Minibinder design against a Rikenellaceae peptidase S24/S26A/S26B/S26C domain-containing protein

Target sequence, possibly a single domain of this protein: MMIVNNDAFFASVIDLLREGKRVTIPVKGTSMLPFIVAERDLVVLEGIEATSPAGKPRRLADRGDVVLFRFNNHYVLHRVLDFAAGGDAVIQGDGVLAAKEHCTRDEIYARVVSILKDGTRPVDVTSKIYLLKVRIWLLATPFRRILLGIRRRLEWLSASK

Starting binder: DKHFSEDEMKLDFIAFKFLFLILMIIEEVVESSGKFSKKEKEKFRKFIEKIEKKFLKFIDKNQ

Co-folded model of the target and the binder:
Amino acid sequence: MMIVNNDAFFASVIDLLREGKRVTIPVKGTSMLPFIVAERDLVVLEGIEATSPAGKPRRLADRGDVVLFRFNNHYVLHRVLDFAAGGDAVIQGDGVLAAKEHCTRDEIYARVVSILKDGTRPVDVTSKIYLLKVRIWLLATPFRRILLGIRRRLEWLSASK
Amino acid sequence: DKHFSEDEMKLDFIAFKFLFLILMIIEEVVESSGKFSKKEKEKFRKFIEKIEKKFLKFIDKNQ
Repeated sequence: MMIVNNDAFFASVIDLLREGKRVTIPVKGTSMLPFIVAERDLVVLEGIEATSPAGKPRRLADRGDVVLFRFNNHYVLHRVLDFAAGGDAVIQGDGVLAAKEHCTRDEIYARVVSILKDGTRPVDVTSKIYLLKVRIWLLATPFRRILLGIRRRLEWLSASK
Repeated sequence: DKHFSEDEMKLDFIAFKFLFLILMIIEEVVESSGKFSKKEKEKFRKFIEKIEKKFLKFIDKNQ
């Protein structure tokens, strides 16, 4: 699928999410390595609300969720690290070494509810093993340069065969 | 065992975490590679899952 205009594309995605539909989209860039690989993986999005209405199932973004949000007039897909005291989200790409984003809850439109490896094989983002991988990866943030460097070297060796 | 020395427990968790990170990276490289068949990737994935289950059981016993 070719994305001709990012703003028009995401406006359509957000409209479908607000109708309660799940939307599957491609990923660009390397900022969600190692968990989501551009040009290989797809993500399934579900719309969220800024707060949970009383008596209804939770539709909020939580710590550890990968979210679609608006930042500096771009749509970005990164992981929520925490929420500040005022309720704003602190966000960072898994493959990003240091830079973090801050946004209001109103600027978060969706969360990833499934990752389709190779576009077809679903990863259960609620499983213990997935959440453990995420936790360990986030704890290893100071070593990301080394870990991502190892990954790149291993990819090179794998491609040479 | 909750009676492990603090140094021994910290070392075991550190080594465990590094091994888990390396396995996670290797798995993603294999999955992204064009050199392996779908069946070869599945065999490797299942091998990694066995190791991951052992690590998960270790964590559950030490909570």

All structures and binding outcomes here come from computation, not measurement.

The first candidate puts glutamate in place of Asp60, a residue of the binder's second helix that only grazes the target's Lys128. This is expected to raise affinity. Glu60 forms a salt bridge with Lys128, probably thanks to its extra reach, and the substitution is carried forward.

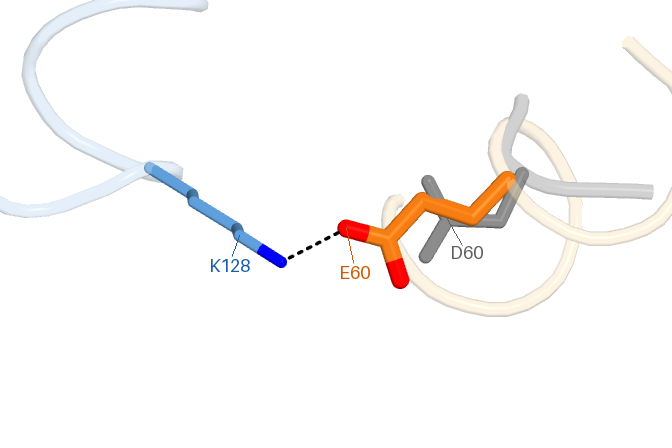
Glutamate (orange) in place of Asp60 (gray), with the target's Lys128 (blue). The close-ups each come from a single predicted structure, whose polar contacts are dashed; a bond that most other predictions lack is treated as absent in the text.

Next comes serine in place of first-helix Phe20, which rests against the target's Leu132, Lys133 and Ile136. The modelled complex is about equally stable, so the best design so far stands. Serine makes little contact, but binder residues Met24 and Phe55 now reach Ile136 and may compensate for the missing ring.

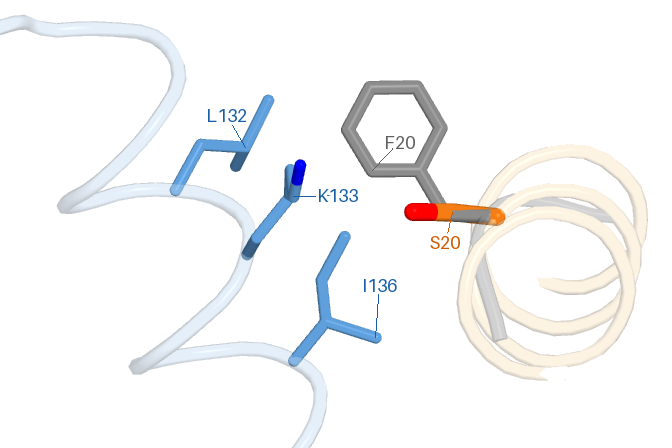
Serine in place of Phe20, with target Leu132, Lys133 and Ile136.

Lysine goes in place of second-helix Glu52, which lies against the target's Ile129 and forms a salt bridge with its Lys133. This is predicted to be highly detrimental to binding and is dropped. No reliable bound arrangement emerges, plausibly because attraction to Lys133 becomes repulsion.

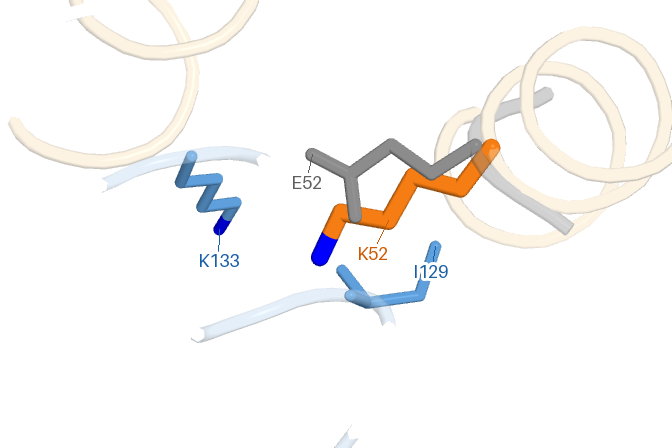
Lysine in place of Glu52, with target Ile129 and Lys133.

Another candidate has lysine in place of Glu31, the first-helix salt-bridge partner of the target's Arg121. The prediction: a much worse binder, also dropped. Its position on the target is uncertain, and an added positive charge probably suits this largely basic patch poorly.

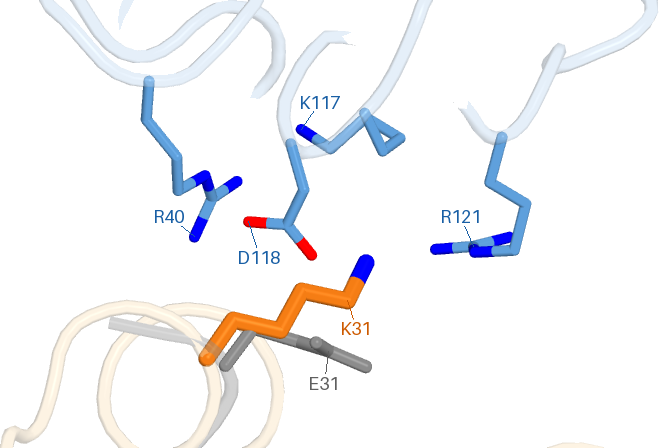
Lysine in place of Glu31, with target Arg40, Lys117, Asp118 and Arg121.

Second-helix Arg45 lies against the target's Arg121 despite their shared charge. Methionine in place of Arg45 is expected to lower affinity and is not kept. It finds no lasting contact, suggesting that arginine's packing is worth more than the repulsion costs.

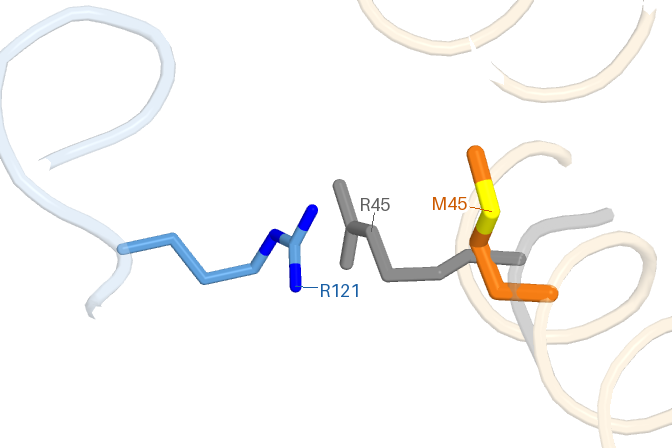
Methionine in place of Arg45, with target Arg121.

With glutamine in place of the same Arg45, the computed complex is less stable, so arginine stays. Gln45 only brushes the target's Arg121. Neither neutral replacement preserves the packing, which may depend on arginine's length and flat guanidinium group.

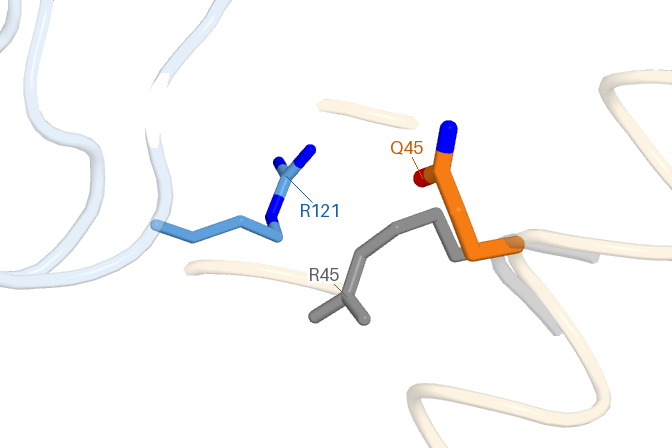
Glutamine in place of Arg45, with target Arg121.

Phenylalanine goes in place of second-helix Lys53, which has marginal contact with the target's Ile129. This is predicted to be neutral for binding and is not adopted. The ring makes equally little contact, so the position seems too peripheral to reward a hydrophobic side chain.

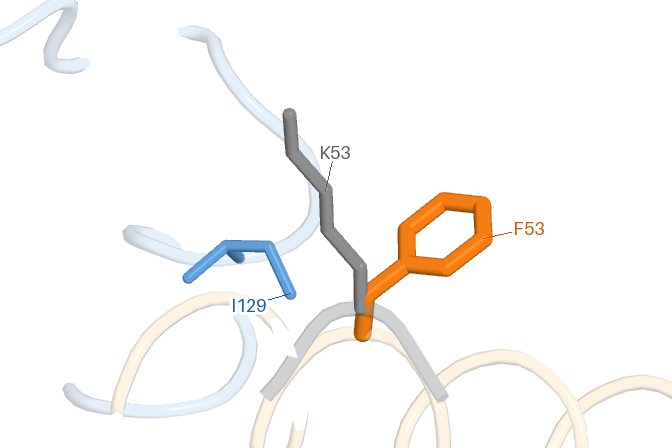
Phenylalanine in place of Lys53, with target Ile129.

One candidate combines isoleucine in place of Glu31 with glutamate in place of Ser32. The original residues form, respectively, a salt bridge with the target's Arg121 and a hydrogen bond with its Arg40. The prediction: a worse binder, and neither substitution is kept. Ile31 has no steady partner. Glu32 takes over the Arg121 bridge and lies against Arg40, but also approaches the target's negative Asp118. Either substitution could be responsible.

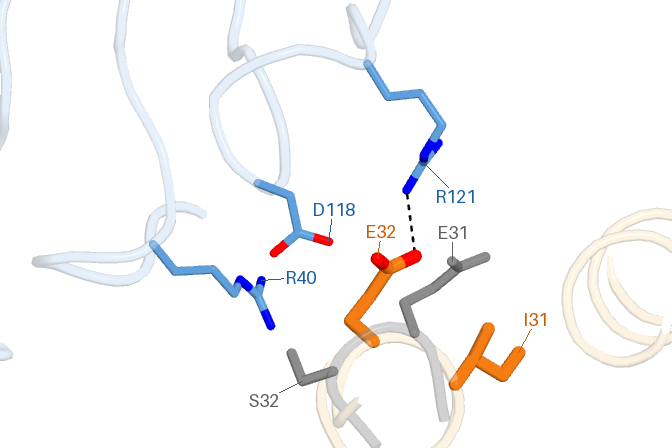
Isoleucine in place of Glu31 and glutamate in place of Ser32, with target Arg40, Asp118 and Arg121 and the old binder overlaid on the new pose.

Valine goes in place of Phe20, whose ring touches the target's Leu132, Lys133 and Ile136. This is expected to raise affinity, giving a new best design so far. Val20 contacts only Ile136, and the binder's Glu27 loses its bridge to Lys133, so the contacts do not explain the gain. Perhaps valine fits more easily than phenylalanine while keeping hydrophobic contact that serine lacks.

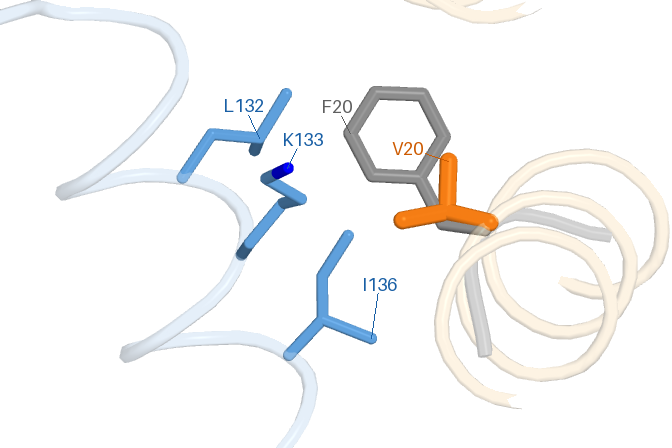
Valine in place of Phe20, with target Leu132, Lys133 and Ile136.

Alanine in place of Lys10, which has no steady target contact, comes with aspartate in place of Ser32, which hydrogen-bonds to the target's Arg40. The modelled complex is less stable, and the pair is discarded. Ala10 makes no lasting contact either. Asp32 leans on Arg40 without the hydrogen bond and sits near the target's Glu155. Charge repulsion is a plausible cause, though it is not isolated.

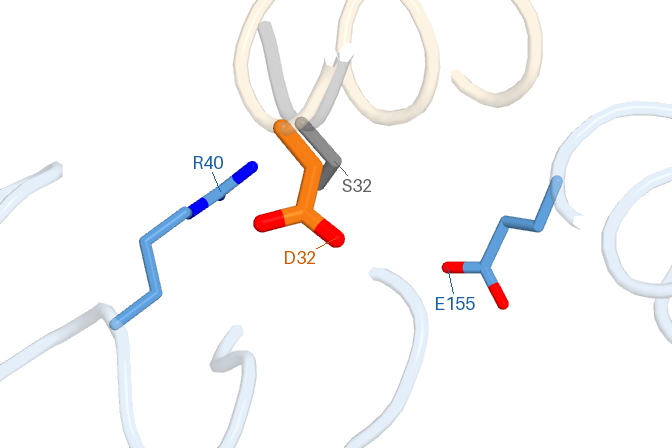
Aspartate in place of Ser32, with target Arg40 and Glu155.

Tyrosine goes in place of Phe4, a binder loop residue with no persistent target contact. This is predicted to be neutral for binding, and phenylalanine stays. The added hydroxyl finds no partner on the target.

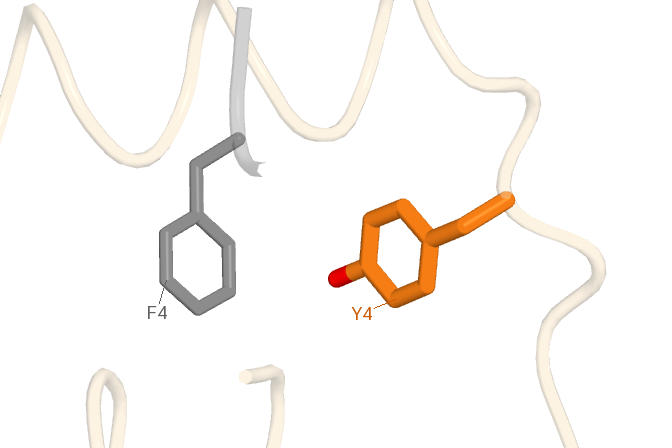
Tyrosine in place of Phe4, with the old binder overlaid on the new pose and no target residue close enough to draw.

Glutamine goes in place of first-helix Met9, also off the interface. The prediction: essentially no change in binding, so it is not adopted. Gln9 remains clear of the target, which is probably why its polarity matters little.

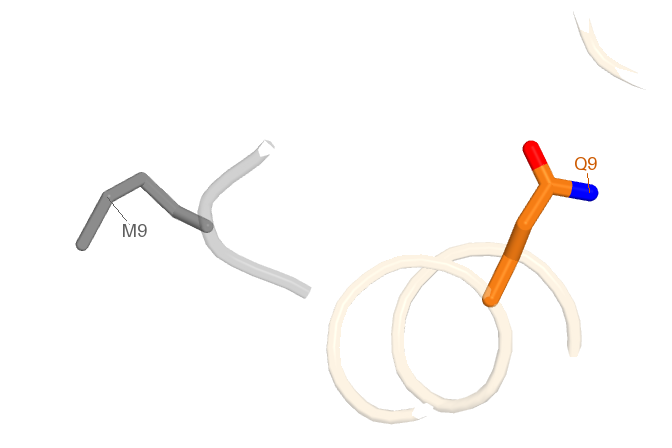
Glutamine in place of Met9, with the old binder overlaid on the new pose and no target residue within drawing range.

The next candidate has glutamine in place of Glu31, the partner of the target's Arg121, and phenylalanine in place of second-helix Leu56, which sits against the target's Lys128, Ile129 and Leu132. The pair is expected to lower affinity sharply and is dropped. Gln31 only grazes target Arg40 and Asp118, while Phe56 touches Ile129 and Leu132 but not Lys128. The binder's Glu52 loses Ile129 and its Ile59 loses Leu132. The ring may be crowding its neighbours off the target, though neither substitution is tested alone.

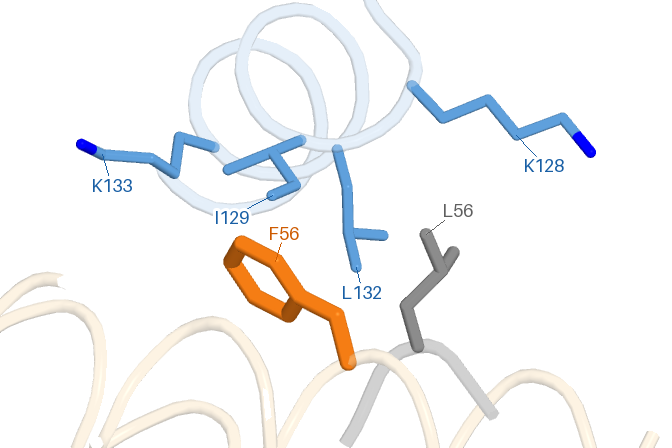
Phenylalanine in place of Leu56, with target Lys128, Ile129, Leu132 and Lys133.

First-helix Glu28 forms salt bridges with the target's Arg40 and Lys117. With lysine in place of Glu28, the computed complex is far less stable, and glutamate stays. No dependable pose is found, probably because the lysine faces positive charges that the glutamate attracted.

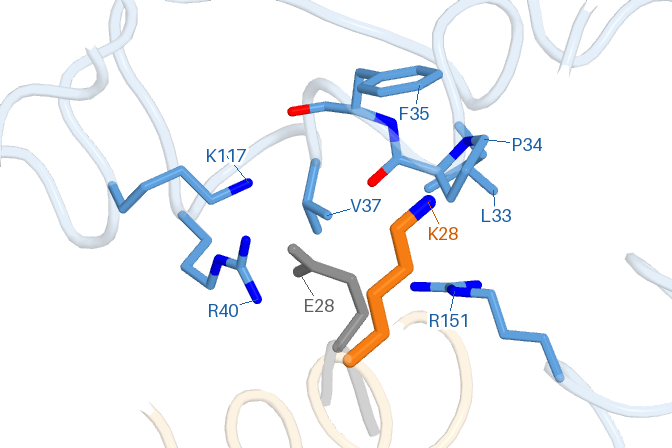
Lysine in place of Glu28, overlaid on the earlier design's pose, with target Leu33, Pro34, Phe35, Val37, Arg40, Lys117 and Arg151.

Glutamine in place of Glu31, again Arg121's partner, is now paired with valine in place of second-helix Ile59, which contacts the target's Leu132. This is predicted to be beneficial for binding, and both substitutions enter the best design so far. Gln31 just brushes the target's Arg40, and Val59 keeps Leu132. The binder's Glu28 loses its bridge to target Lys117 and gains one to Arg151, its Ile25 reaches target Leu147, and its Glu60 loses the Lys128 bridge. This rearrangement may underlie the gain, but neither substitution can take sole credit. Glutamine is evidently tolerable at 31, which casts more suspicion on Phe56 in the earlier pairing.

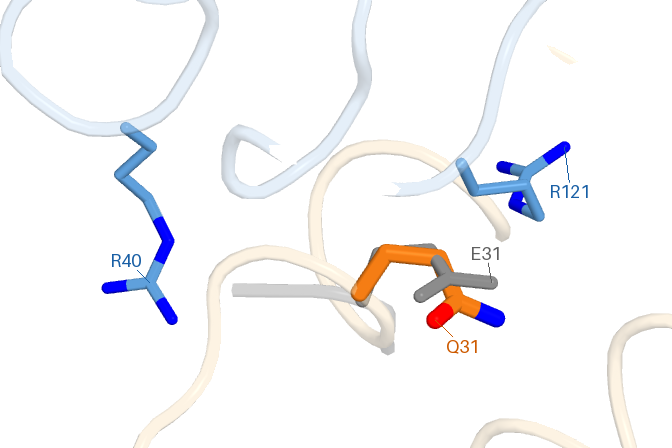
Glutamine in place of Glu31, with target Arg40 and Arg121.

Leucine in place of first-helix Phe13 comes with serine in place of second-helix Lys61; neither original residue steadily touches the target. The prediction: a worse binder, so both are discarded. The replacements also lack lasting contact, yet the binder's Glu28 returns from target Arg151 to Lys117 and its Ile25 loses Leu147. The effect appears indirect, and the contacts do not reveal its cause.

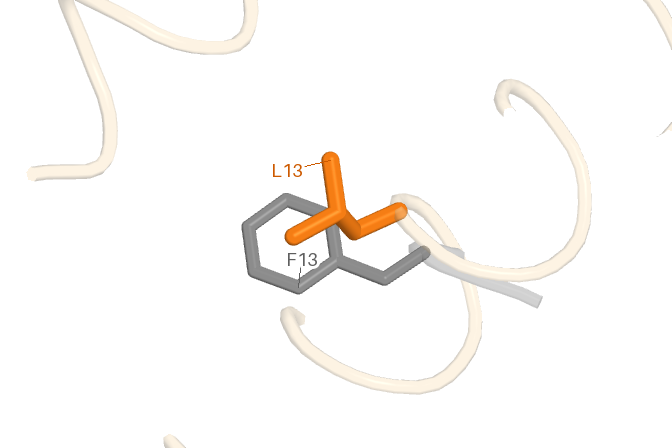
Leucine in place of Phe13, with no target residue near enough to show.

The best design overall carries Val20, Gln31, Val59 and Glu60, and is predicted to bind far better than the starting binder, with a confidently modelled interface.

Final sequence: DKHFSEDEMKLDFIAFKFLVLILMIIEEVVQSSGKFSKKEKEKFRKFIEKIEKKFLKFVEKNQ

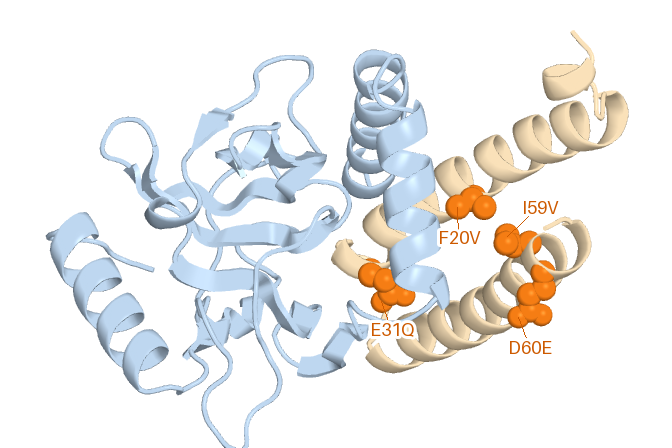
The final complex, with the target pale blue, the binder pale orange and the side chains that differ from the start as orange spheres.

The predictions favor hydrophobic side chains along the target's helical surface. On the binder's first helix, Val20, Leu21, Met24, Ile25 and Val29 cover target residues including Ile136, Trp137, Leu147 and Leu154, though of these binder positions only 20 is varied. On the second helix, Phe55, Leu56 and Val59 cover target Ile129 and Leu132. Compact hydrophobic residues appear to suit binder positions 20, 56 and 59, most clearly at 20, and phenylalanine at 56 is suspect.

Among the binder's polar positions, the predictions favor glutamate at 28 and 52, facing the target's Arg151 and Lys133, and arginine at 45 against its Arg121. Glutamate is preferred to aspartate at 60, although its salt bridge does not survive in the final model, and neutral glutamine is acceptable at 31. They strongly disfavor lysine at 28, 31 and 52, and more tentatively favor serine over an acidic residue at 32, beside the target's Arg40.